Biochemist: The target is the CheW-like domain-containing protein from Wolinella succinogenes: MKSLHGELSDSKRYLFFFLEGERFGMDISFVQEIVRFQNCIPLPKAPDYFLGMMNLRGKNIPILHLAKRLGFSHEALHDHPVVILAKLQGKEAGLLVDRVDEVGGVGEEILSQGTIHSLCETFTQGIAKDQHLQKAVILLKTEALLEDLALDTKQTTSPL

The starting nanobody, numbered sequentially along its chain, is: QVQLVESGGGLVQPRGSLRLSCAASGFYNRIILFSWYRQAPGKEREMVSTILLVNDTTNYSDSVKGRFTISRDNAKNTVYLHMNSLKPEDTAVYYCNAILGRREPWGQGTQVTVSS

Structural biologist: All the structures and binding effects we discuss are computed predictions, not measurements.

Biochemist: Might the nanobody's F34M/R103S variant be expected to bind more poorly?

Structural biologist: No; it should bind better, and it becomes the template. Neither position contacts the target steadily, before or after, but the pose shifts. Binder I32, I99 and R102 gain packing against target I28, R13 and S29, respectively, and binder R30 escapes the nearby like charge of target R57. Binder I32 leaves target E33, and binder N59 loses its hydrogen bond to target E102. The benefit seems indirect, and neither substitution can be credited alone.

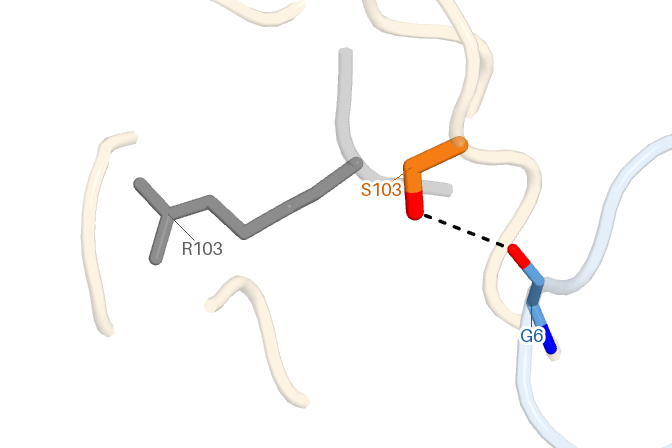
Binder substitution R103S is shown with target G6, with the old side chain gray, the new one orange and the target blue. Throughout, dashed lines are the polar contacts of just the one model drawn; the discussion ignores those that don't recur across predictions.

Biochemist: Before I order I32T/V54T, does it hurt binding?

Structural biologist: Yes, predicted binding suffers badly. In the template, binder I32 rests against target I28, V31 and I34, while binder V54 meets target I34 and V35 and makes a backbone hydrogen bond to target R36. The variant has no reliable pose. Threonine keeps the branched shape, but its hydroxyl probably suits this hydrophobic surface poorly.

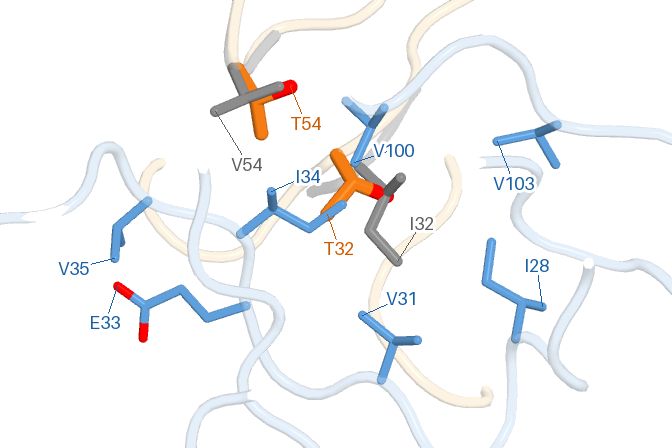
I32T/V54T is laid onto the template's pose, with target I28, V31, I34 and V35.

Biochemist: Rank L52M/N55F against the template: which binds more strongly?

Structural biologist: The template, by a wide predicted margin. Binder L52 grazes target V100 through V103, and binder N55 grazes target R36 and V100. The variant cannot be placed with confidence. A bulky ring replacing a small polar amide may crowd this part of CDR2, though this step doesn't separate the substitutions.

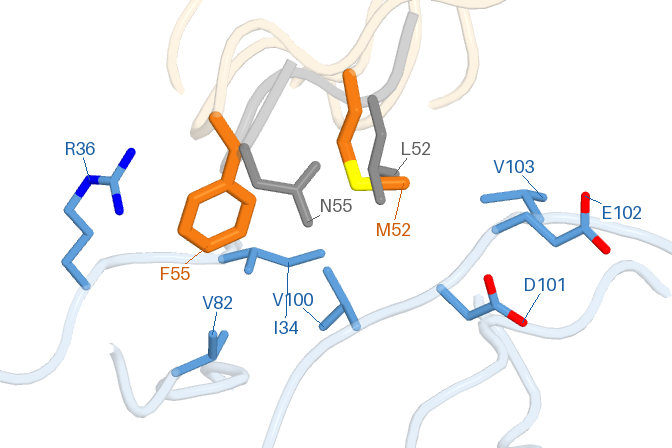
L52M/N55F is shown with target R36 and V100 through V103.

Biochemist: For my report, what is the expected effect of G101L/E104G?

Structural biologist: It is expected to diminish binding greatly, with no dependable pose. Binder G101 lies just against target I28, S29 and V31, where leucine may not fit. Binder E104 forms a salt bridge with target R13, which glycine cannot make. Either change to CDR3 could be responsible.

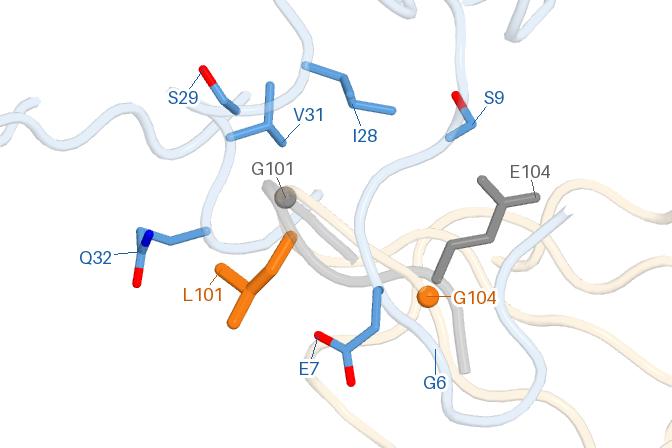
G101L/E104G is overlaid on the template's pose, with target I28, S29 and V31.

Biochemist: Might I32L/P105I bind more poorly?

Structural biologist: Yes, far poorer binding is expected, and its placement is uncertain. Leucine is as hydrophobic as binder I32 but branches differently, so the fit against target I28, V31 and I34 may depend on shape. Binder P105 has no steady target contact, although replacing a proline could loosen CDR3.

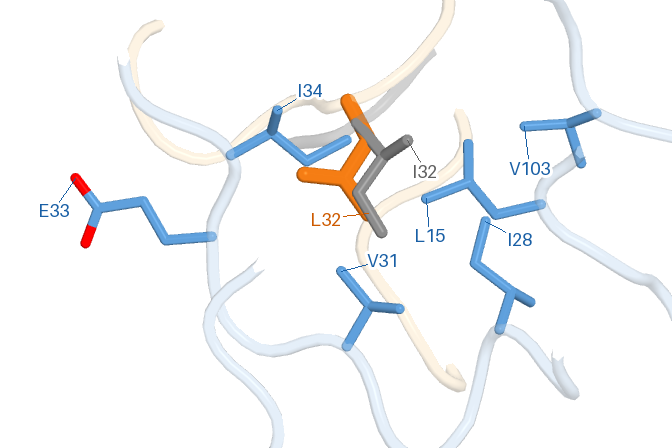
I32L is shown with target I28, V31 and I34.

Biochemist: Before N55V/I99M goes on the order sheet, does it hurt?

Structural biologist: Yes, binding is predicted to suffer. Binder I99 packs against target R13 and I28, and binder N55 lightly brushes target R36 and V100. Flexible methionine may pack less snugly, and valine lacks the amide's hydrogen-bonding groups, but without a trustworthy pose for the variant these are guesses.

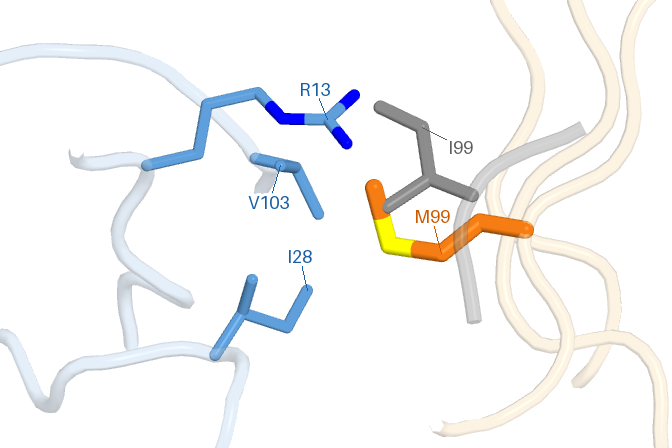
I99M is shown with target R13, I28 and V103.

Biochemist: Which binds more strongly, L52Y/E104Q or the template?

Structural biologist: The template is predicted to be much stronger, and the variant finds no convincing pose. Glutamine keeps the size of binder E104 but removes the charge that pairs with target R13. Tyrosine at binder position 52 may also be too large beside target V100 through V103.

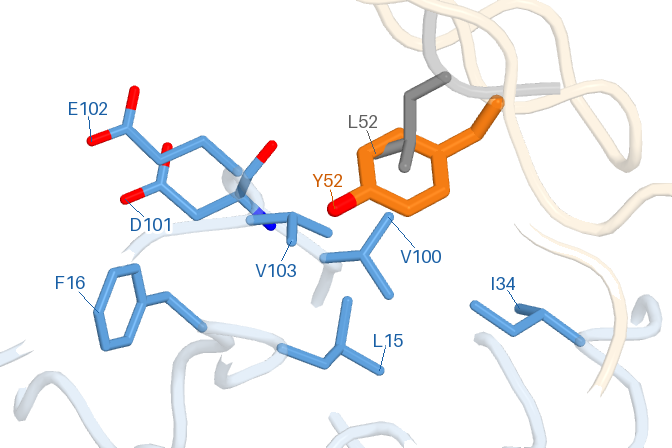
L52Y is shown with target L15, I34 and V100 through V103.

Biochemist: Briefly, what should I32P/G101R do to binding?

Structural biologist: It is expected to weaken it sharply, leaving the pose unresolved. Proline could distort CDR1 where binder I32 covers target I28, V31 and I34. Arginine adds a long, charged side chain where binder G101 already skims target I28, S29 and V31, so space may again be short.

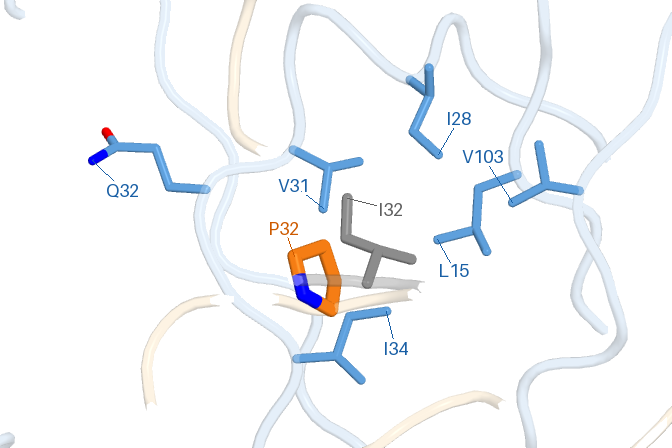
I32P is shown with target I28, V31 and I34.

Biochemist: Would you expect L52M/T57K to bind more poorly?

Structural biologist: No; it is predicted to bind better, and it becomes the template. Binder T57 only brushes target D101, whereas K57 forms a salt bridge with it and a hydrogen bond to its backbone. Binder M52 packs against target E102, which leucine merely grazes. A positive charge plausibly suits this acidic strand. Since L52M also appears in the L52M/N55F step, either phenylalanine causes that loss or lysine compensates for methionine here.

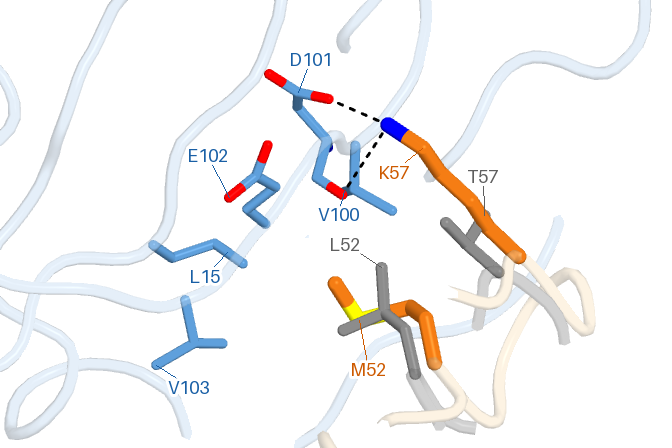
L52M/T57K is shown with target V100, D101, E102 and V103.

Biochemist: Before I order N29S/R102Y, does binding suffer?

Structural biologist: Yes, severely in the prediction, and no clear pose emerges. Binder N29 has only glancing contact with target E33 and R57, while binder R102 lies against target S29. A rigid ring may not follow arginine's flexible path, but these modest contacts don't explain so large a loss.

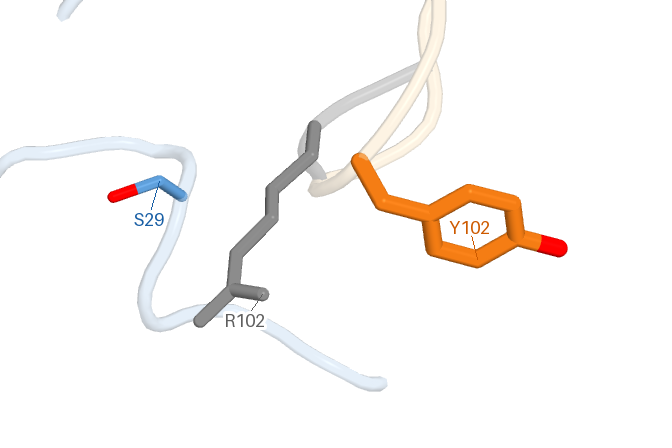
R102Y is shown with target S29.

Biochemist: How does N29D/N55K rank against the template?

Structural biologist: The template is expected to bind far more strongly. Binder N29 sits at the fringe of target E33 and R57, and binder N55 just reaches target V100. Aspartate might be repelled by target E33, and lysine by nearby target R36, though the variant's pose is too uncertain to tell.

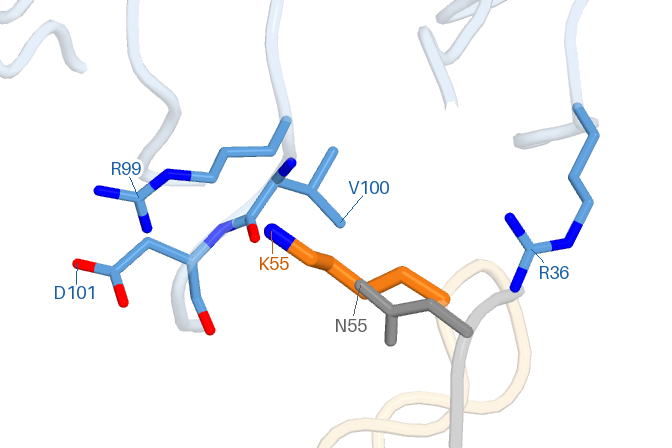
N55K is laid onto the template's pose, with target R36, R99, V100 and D101.

Biochemist: A short answer for my report: what is the expected effect of N29K/R30S?

Structural biologist: It is expected to diminish binding. The pose shifts, and binder K29 packs against target R57, which asparagine hardly reaches. Bringing positive side chains together may cost more than the packing gains. At binder position 30, serine grazes target Q32 just as arginine does.

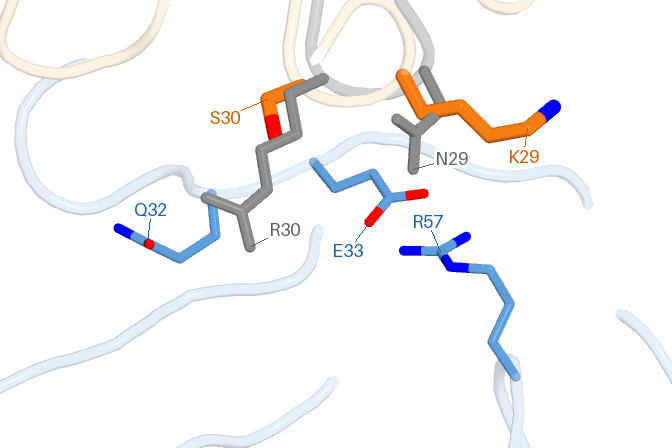
N29K/R30S is shown with target Q32, E33 and R57.

Biochemist: Might the nanobody's Y28I/V54I variant bind more poorly?

Structural biologist: No; much better binding is predicted, and it becomes the template. Binder I54 keeps valine's packing against target I34 and V35, extends to target V100, and makes a backbone hydrogen bond to target R36. Binder N55 gains a hydrogen bond to the backbone of target V100. Isoleucine's extra carbon probably fills the hydrophobic site better. Binder position 28 has no steady contact either way, but could contribute indirectly.

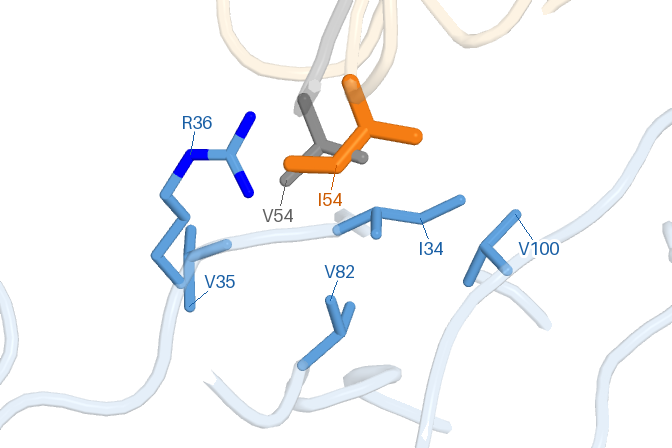
V54I is shown with target I34, V35, R36, V82 and V100.

Biochemist: Before I add R30G/L33F to the order, does it hurt?

Structural biologist: Yes, predicted binding falls steeply. Binder L33 scarcely reaches target V103, while F33 packs against target H5 and V103, and binder position 30 still grazes target Q32. The contacts don't account for the loss. Perhaps glycine makes CDR1 too flexible, or the ring fits only with strain.

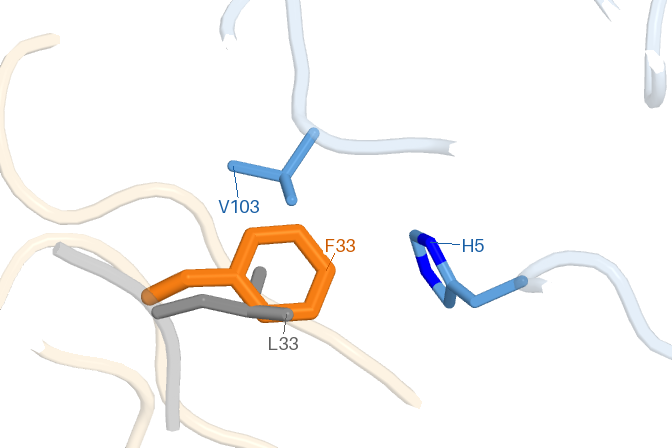
L33F is shown with target H5 and V103.

Biochemist: Rank L33Y/R102K against the template.

Structural biologist: The template is predicted to bind more strongly. Binder Y33 packs against target E102 and V103, and binder K102 keeps arginine's contact with target S29. Binder M52 trades target V103 for V100, and binder I99 picks up target V103. However, binder I54 loses target V100, and binder K57 loses the salt bridge it makes in this template with target E102. The larger ring may disturb its CDR2 neighbours.

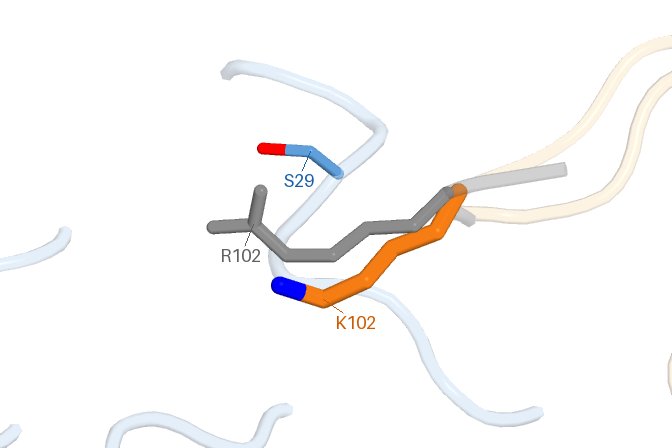
R102K is shown with target S29.

Biochemist: What effect should I report for I32F/K57I?

Structural biologist: A large expected drop in binding. At binder position 57, isoleucine gives up the salt bridges to target D101 and E102 and only brushes target V100 and D101. Binder F32 keeps target V31 and I34 but loses target I28. Other packing rearranges: binder I54, for instance, trades target V100 for R36, and binder I99 leaves target R13. Lost charge pairing and a poorer hydrophobic fit may both contribute.

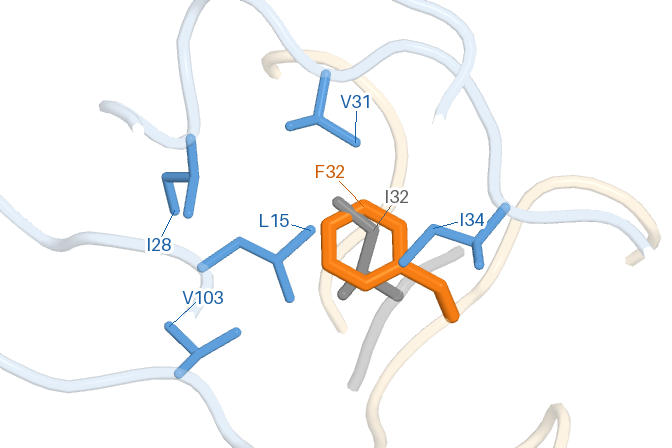
I32F is shown with target I28, V31 and I34.

Biochemist: Might N29S/I99L be expected to bind more poorly?

Structural biologist: Yes, poorer binding is expected. In this template binder N29 rests against target R57, whereas the shorter serine only skims target E33 and R57. Binder L99 retains target R13 and adds target V103. The loosened contact is a plausible cause, though leucine's different branching may also cost something.

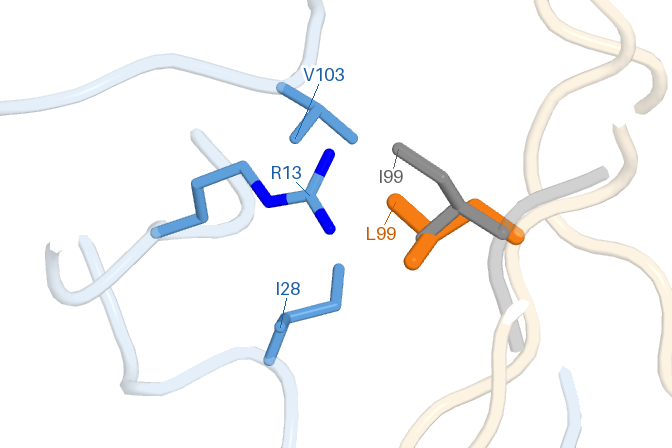
I99L is shown with target R13, I28 and V103.

Biochemist: Before I order G101S/E104P, does it hurt binding?

Structural biologist: Yes, binding is predicted to suffer greatly, with no credible pose. Proline cannot replace binder E104's salt bridge to target R13 and may bend CDR3. Even serine could be too large where binder G101 approaches target I28, S29 and V31.

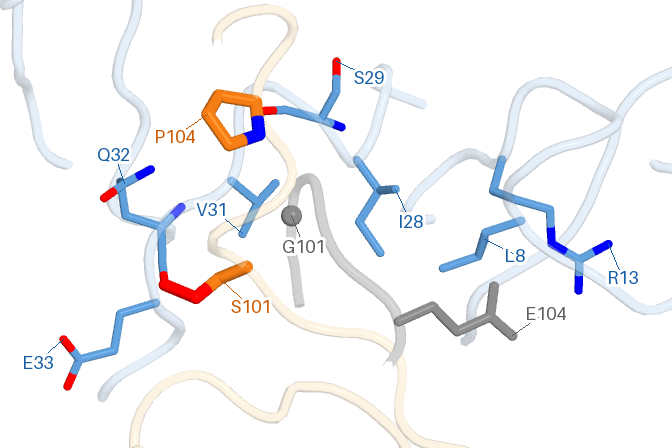
G101S/E104P is shown with target R13, I28, S29 and V31.

Biochemist: Which design is best overall?

Structural biologist: The one carrying Y28I/F34M/L52M/V54I/T57K/R103S, which has a confidently modelled interface and is predicted to bind far better than the start: QVQLVESGGGLVQPRGSLRLSCAASGFINRIILMSWYRQAPGKEREMVSTIMLINDKTNYSDSVKGRFTISRDNAKNTVYLHMNSLKPEDTAVYYCNAILGRSEPWGQGTQVTVSS

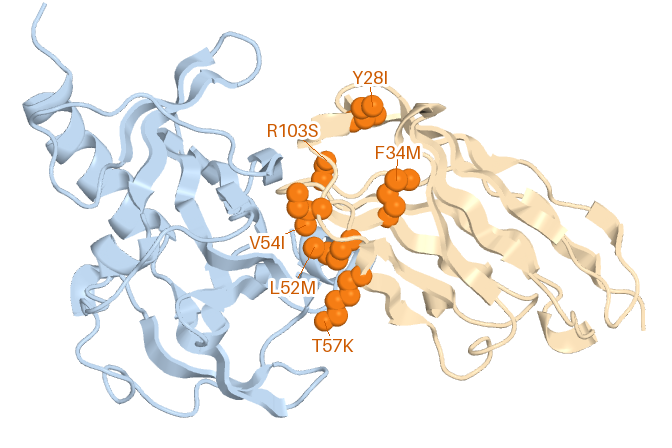
The whole final complex shows the target in pale blue and the binder in pale orange, with side chains that differ from the start as orange spheres.

Biochemist: So what does this target want from a binder?

Structural biologist: The predictions favor branched hydrophobic side chains on its nonpolar surface: binder I32 against target I28, V31 and I34, and binder I54 against target I34, V35 and V100. They also favor complementary charges, with binder K57 pairing with target D101 and E102, and binder E104 with target R13.

In support, binder M52 lies along target E102 and V103, and the small, polar binder N55 hydrogen-bonds to the backbone of target V100 and D101. Binder N29, I99 and R102 pack against target R57, R13 and S29, respectively.

On the binder, the predictions argue against aromatic rings at 32, 33, 52, 55 or 102, threonine at 32 or 54, a charge at 29 or 55, anything larger than glycine at 101, and losing the charge at 57 or 104. Even swapping isoleucine for leucine at 32 or 99 accompanies a loss, and added contacts alone don't guarantee a gain. Because the substitutions all come in pairs, each single-position preference remains an inference.